Reshaping an Antibody Fv Against Galectin-7

The target was galectin-7: MSATHHKTPLPQGVRLGTVMRIRGVVPDQAGRFHVNLLCGEEQEADAALHFNPRLDTSEVVFNTKQQGKWGREERGTGIPFQRGQPFEVLIITTEEGFKTVIGDDEYLHFHHRMPSSNVRSVEVGGDVQLHSVKIF

The starting antibody Fv, numbered sequentially along each chain, was: VH: EVQLVQSGAEVKKPGESLKISCKGSGYTIKLSKIGWVRQMPGKGLEWMGLIDLGDSKTEYSPSFQGQVTISADKSITTAYLQWSSLKASDTAMYYCARSLIYLLAFANSWGQGTLVTVSS VL: DIVMTQTPLSSPVTLGQPASISCRSSQSLEKNLDVLLLSWLQQRPGQPPRLLIYETDERASGVPDRFSGSGAGTDFTLKISRVEAEDVGVYYCMQSAHKPYTFGGGTKVEIK

All structures and binding effects described here were computed, and none was measured.

The first candidate carried heavy-chain Leu31→Phe in CDR-H1, which, per the model, probably lowered affinity. Leucine had rested against target Val101 and Asp104, whereas with phenylalanine the antibody could not be placed reliably. The rigid ring may have been too bulky for this site. The starting design remained the template, the best design so far and the basis for the next swap.

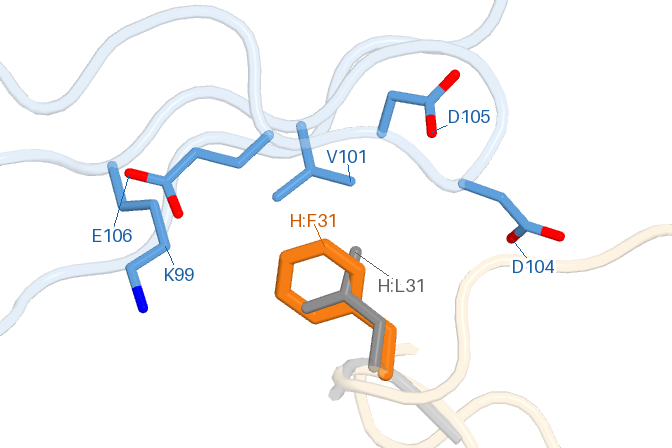
Heavy-chain Leu31→Phe is shown near target Val101 and Asp104, with the old side chain gray, the new one orange and target residues blue. These views use one predicted model apiece and draw its polar contacts as dashes; only those that persist from model to model count as bonds in the text.

The candidate bearing light-chain Asn32→Tyr in CDR-L1 was predicted to stick better than the template. Asparagine had only grazed target Ile135 and Phe136. Tyrosine packed against both, reached target Leu10 and Gln12, and hydrogen-bonded to the backbone of Gln12 and Gly13. Light-chain Leu33 also gained contact with target Pro11. A long ring with a polar tip apparently suited the span between the target's terminal strand and this loop. The swap entered the template.

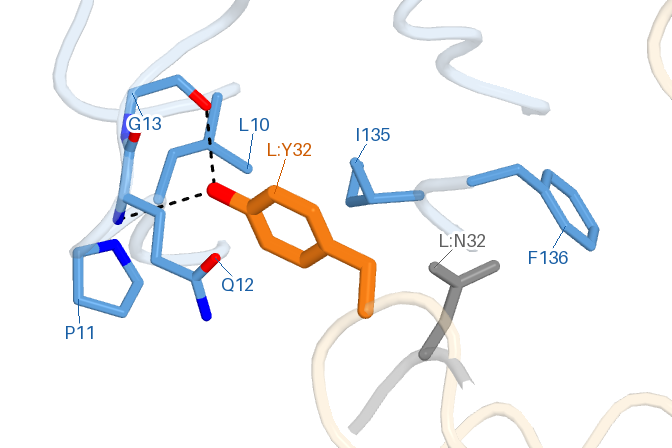
Light-chain Asn32→Tyr is shown with target Leu10, Gln12, Gly13, Ile135 and Phe136.

Heavy-chain Tyr27→Ala/light-chain Glu58→Tyr made the modelled binder stick far less tightly. In CDR-H1, Tyr27 had merely brushed target Asp104, while in CDR-L2, Glu58 had formed salt bridges with target Arg23 and Lys134. No dependable binding geometry emerged for the pair, which was dropped. Either lost charge pairing or weaker support for the heavy-chain loop could have been responsible.

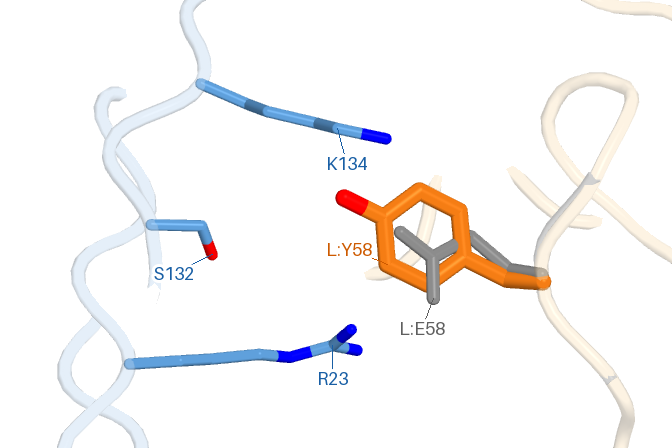
Light-chain Glu58→Tyr is overlaid on the earlier design's pose near target Arg23 and Lys134.

According to the model, heavy-chain Arg98→Ser in CDR-H3 probably lowered affinity sharply. Arginine had made a salt bridge with target Asp104, and with serine the antibody's placement became uncertain. A short, neutral side chain presumably lacked both the reach and the charge to engage that carboxylate. The template kept arginine.

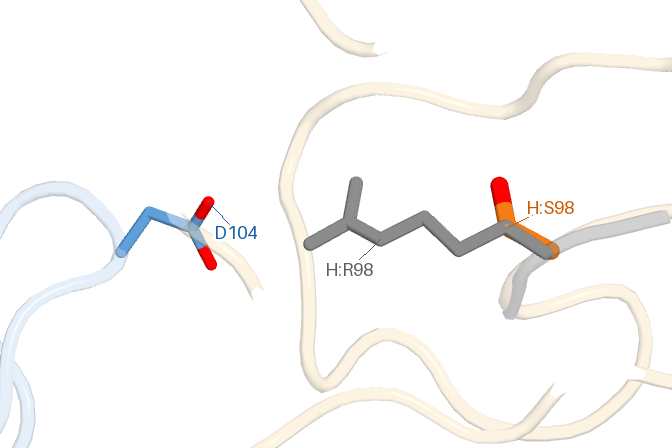
Heavy-chain Arg98→Ser is overlaid on the earlier design's pose beside target Asp104.

The binder bearing heavy-chain Arg98→Glu was expected to stick far worse than the template. It too lacked a trustworthy pose and was set aside. Glutamate could not replace the salt bridge to target Asp104 and might have repelled it. Since neutral serine had also fared badly, losing arginine seemed explanation enough.

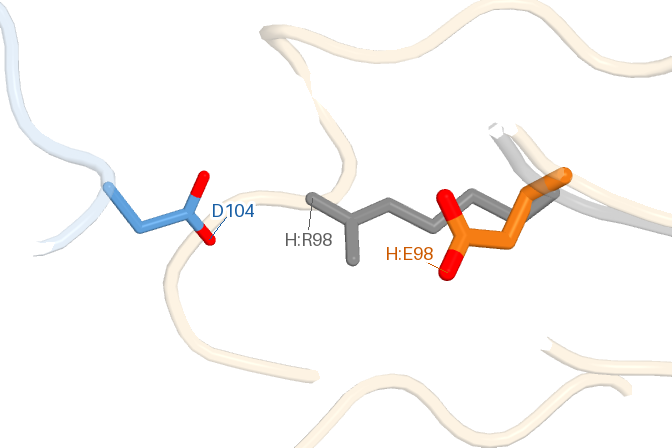
Heavy-chain Arg98→Glu is overlaid on the earlier design's pose beside target Asp104.

Put simply, heavy-chain Thr28→Asp/Leu31→Tyr made predicted binding much weaker. Thr28 had hydrogen-bonded to target Asp105 and the backbone of Asp104, and Leu31 had lain against target Val101 and Asp105. The candidate found no convincing arrangement and was discarded. An acid facing acids was one plausible cause, and another ring at position 31 a second, but their effects were not separated.

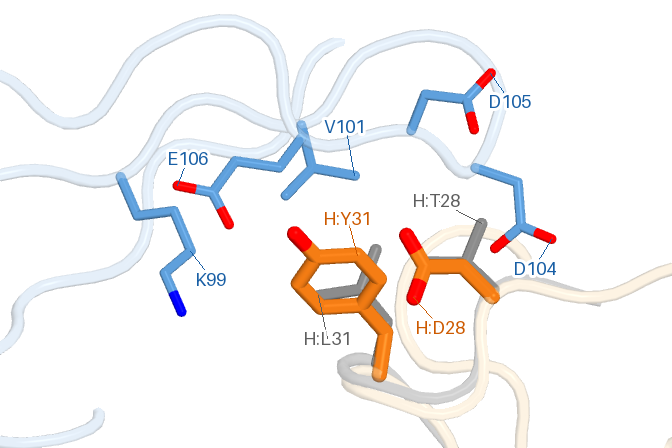
Heavy-chain Thr28→Asp/Leu31→Tyr is overlaid on the earlier design's pose near target Val101, Asp104 and Asp105.

Per the model, heavy-chain Tyr102→Trp in CDR-H3 probably cost a great deal of affinity. Tyrosine had covered the hydrophobic target residues Val19 and Ile92. The tryptophan complex was too uncertain to read contacts from, though the larger double ring may simply not have fitted. Tyrosine stayed.

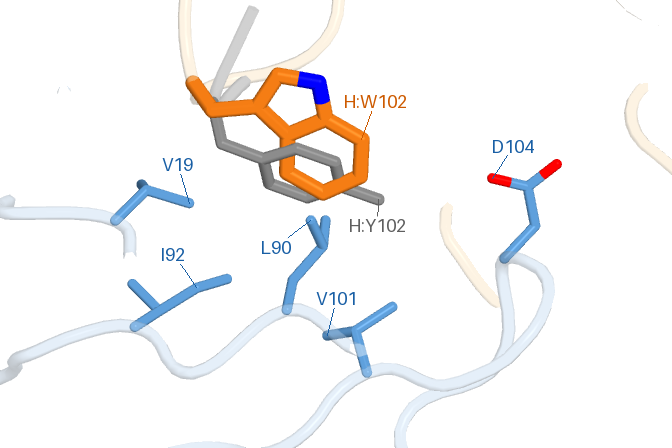
Heavy-chain Tyr102→Trp is shown with target Val19, Leu90 and Ile92.

The candidate with light-chain Tyr32→Phe was computed to stick worse than the template. Phenylalanine kept only the packing against target Phe136 and, lacking a hydroxyl, lost the hydrogen bonds to the backbone of Gln12 and Gly13. Light-chain Leu33 also left target Pro11, and heavy-chain Thr28 and Leu31 left target Asp105. The hydroxyl thus appeared to anchor the ring at the target's loop, and tyrosine was retained.

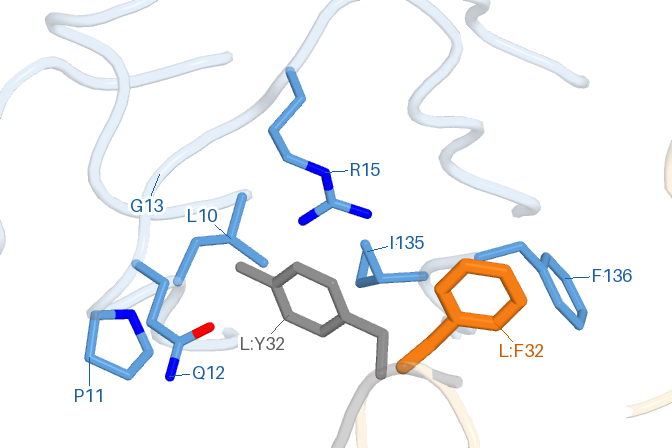
Light-chain Tyr32→Phe is shown with target Gln12, Gly13 and Phe136.

Light-chain Leu37→Phe in CDR-L1 made the binder hold far less tightly in the model. Both side chains touched target Phe136, but light-chain Leu33 lost contact with target Pro11, as did light-chain Val35 with target Lys134. The added bulk may have displaced its neighbours in the loop. The swap was not kept.

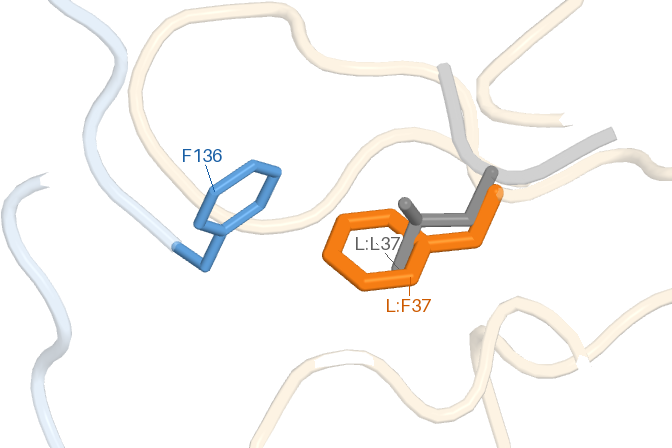
Light-chain Leu37→Phe is shown beside target Phe136.

By the model's estimate, heavy-chain Lys33→Ala in CDR-H1 probably boosted affinity. Neither residue made lasting contact with the target, so the effect seemed indirect. Heavy-chain Leu103 gained packing against target Phe136, while heavy-chain Thr28 and Leu31 lost their contacts with target Asp105. This exchange did not clearly explain the gain, but the candidate became the template.

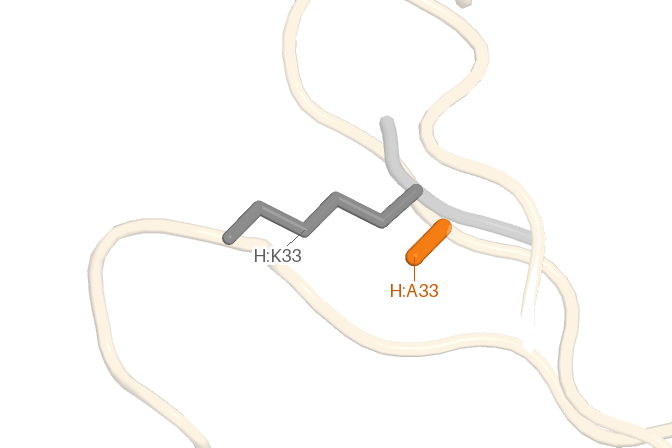
Heavy-chain Lys33→Ala is shown with no target residue near enough to draw.

The binder bearing light-chain Val35→Phe in CDR-L1 was predicted to stick much worse than the template. Like valine, the ring met target Lys134 and Phe136. However, light-chain Lys31 came away from target Phe136, and light-chain Tyr32 lost both its packing and its hydrogen bond at target Gln12. Crowding in CDR-L1 seemed to outweigh a restored hydrogen bond between heavy-chain Thr28 and target Asp105. Valine stayed.

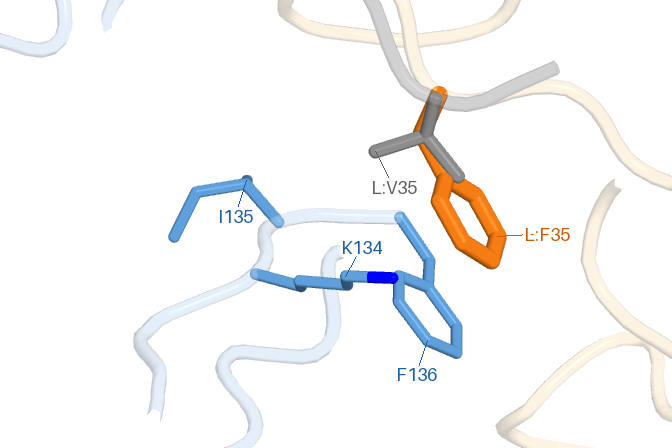
Light-chain Val35→Phe is shown with target Lys134, Ile135 and Phe136.

In short, light-chain Tyr32→Val greatly loosened the predicted grip. Valine reached only target Phe136, giving up tyrosine's contacts with Gln12, Gly13 and Ile135. Light-chain Lys31 and Leu37 also parted from target Phe136, and light-chain Val35 from target Lys134. A short, branched side chain apparently could not span the site or keep its neighbours seated, and the swap was rejected.

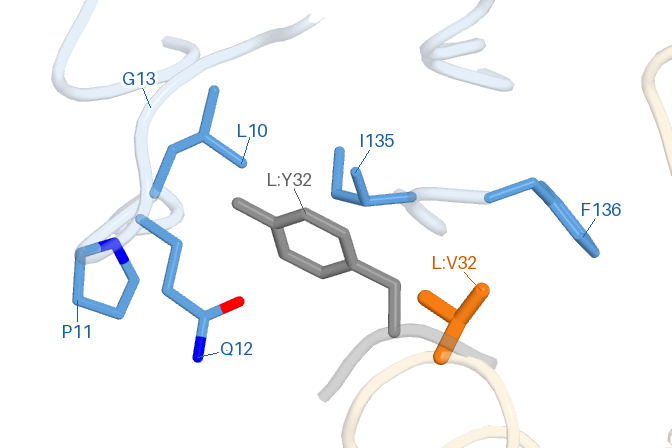
Light-chain Tyr32→Val is shown with target Gln12, Gly13, Ile135 and Phe136.

Per the model, light-chain Val35→Ile probably reduced affinity. Packing against target Lys134 and Phe136 persisted, but light-chain Tyr32 lost its hydrogen bond to the backbone of target Gln12. Phenylalanine at position 35 had broken the same bond, suggesting that even modest extra bulk here disturbed the tyrosine. The template was unchanged.

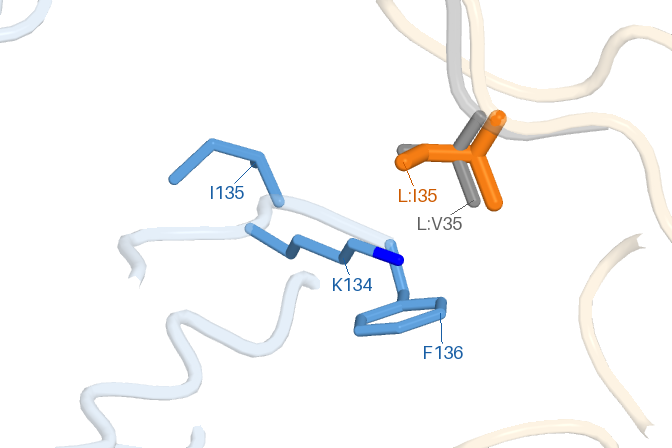
Light-chain Val35→Ile is shown with target Lys134, Ile135 and Phe136.

The candidate bearing heavy-chain Thr28→Lys/Leu104→Pro was expected to stick better than the template. Lysine traded threonine's hydrogen bond to the backbone of target Asp104 for a salt bridge with Asp105, a natural match for this acidic stretch. In CDR-H3, proline settled against target Phe136, whereas the template's leucine had made no persistent contact. Heavy-chain Tyr102 gained a hydrogen bond to target Lys99 and left Val19. Neither swap was tried alone, so neither could take the credit, and both were carried forward.

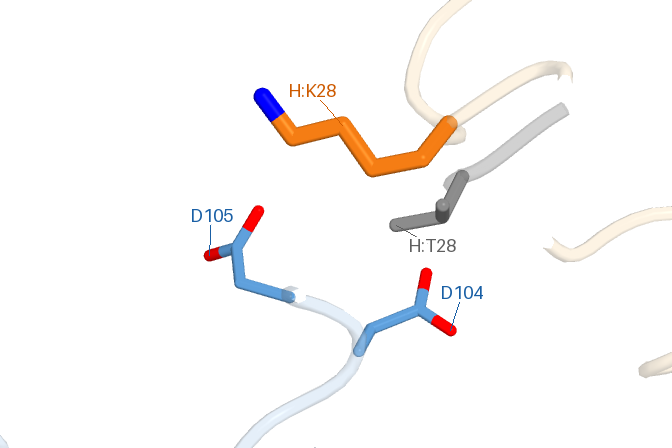
Heavy-chain Thr28→Lys is shown with target Asp104 and Asp105.

Light-chain Tyr32→Leu made the modelled binder stick less tightly. Leucine only skimmed target Gln12, Arg15 and Ile135, in place of tyrosine's broad packing and backbone hydrogen bonds. As with phenylalanine and valine, hydrophobicity alone seemed insufficient, and the template kept tyrosine.

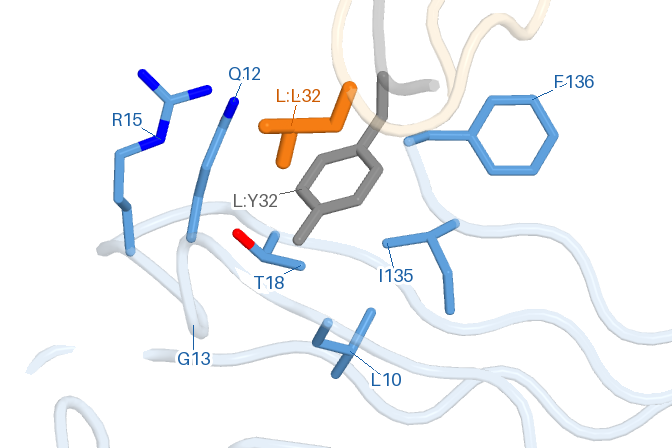
Light-chain Tyr32→Leu is shown with target Gln12, Arg15, Ile135 and Phe136.

According to the model, light-chain Ala60→Lys in CDR-L2 probably left affinity about the same. Neither side chain engaged the target consistently, so the added charge presumably had no partner there. The swap was not adopted.

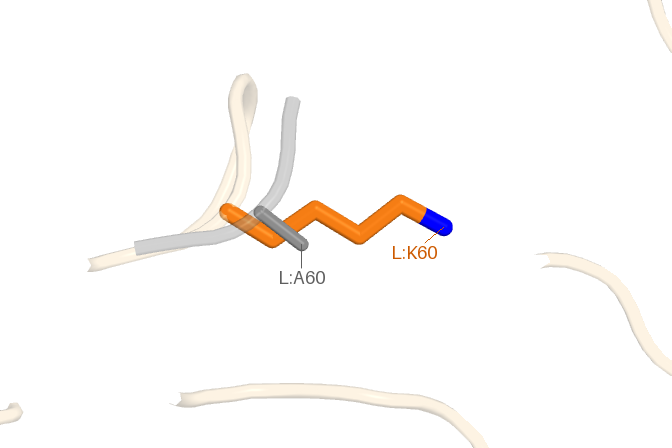
Light-chain Ala60→Lys is shown with no target residue near enough to draw.

The binder bearing heavy-chain Lys30→Thr/light-chain Tyr54→Phe was predicted to stick worse than the template. Lys30 in CDR-H1 had formed a salt bridge with target Glu106, and the framework residue Tyr54 had hydrogen-bonded to target Arg23. Neither replacement maintained contact. The missing charge, the missing hydroxyl or both could have accounted for the decline, and the pair was dropped.

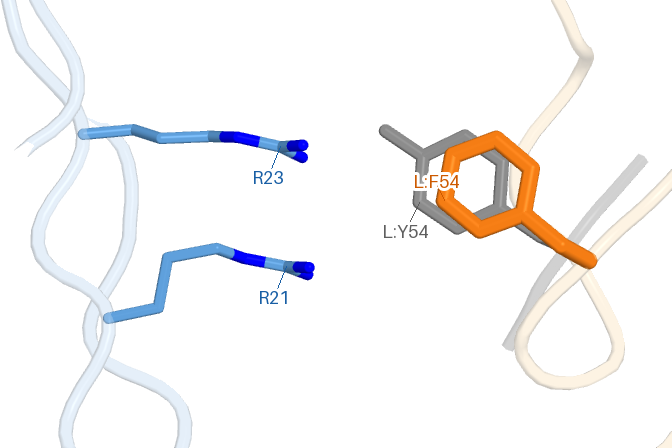
Light-chain Tyr54→Phe is shown with target Arg21 and Arg23.

The best design overall combined heavy-chain Thr28→Lys/Lys33→Ala/Leu104→Pro with light-chain Asn32→Tyr. It was predicted to bind far better than the starting antibody, through a confidently modelled interface.

Its sequence was: VH: EVQLVQSGAEVKKPGESLKISCKGSGYKIKLSAIGWVRQMPGKGLEWMGLIDLGDSKTEYSPSFQGQVTISADKSITTAYLQWSSLKASDTAMYYCARSLIYLPAFANSWGQGTLVTVSS VL: DIVMTQTPLSSPVTLGQPASISCRSSQSLEKYLDVLLLSWLQQRPGQPPRLLIYETDERASGVPDRFSGSGAGTDFTLKISRVEAEDVGVYYCMQSAHKPYTFGGGTKVEIK

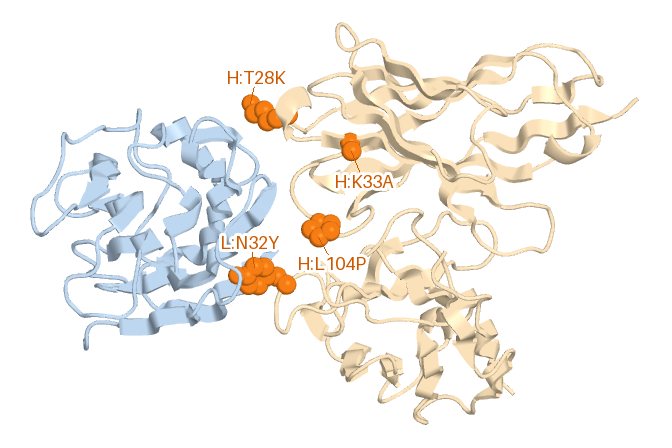
The whole final complex is shown with the target pale blue, the binder pale orange and side chains that differ from the start as orange spheres.

On the heavy chain, the predictions favored positive charges facing the target's acidic stretch: Arg98 at target Asp104, Lys28 at Asp105 and Lys30 at Glu106, although only Arg98 was tested alone. Beside them, heavy-chain Leu31 covered target Val101, and heavy-chain Tyr102 offered a ring to target Ile92 and a hydrogen bond to Lys99. Nonpolar heavy-chain Leu103 and Pro104 met target Phe136, and alanine was preferred to lysine at heavy-chain position 33.

On the light chain, the predictions favored tyrosine at position 32, where ring and hydroxyl together linked target Ile135 and Phe136 to the backbone of Gln12 and Gly13. Compact, aliphatic light-chain Val35 and Leu37 helped surround target Phe136. Light-chain Glu55 and Glu58 supplied negative charge to the target's basic patch at Arg21 and Lys134, with light-chain Tyr54 hydrogen-bonding to target Arg23. The changes to avoid, by these predictions, were removing charged or hydroxyl-bearing partners and enlarging side chains that already fitted, at heavy-chain positions 31 and 102 and light-chain positions 35 and 37.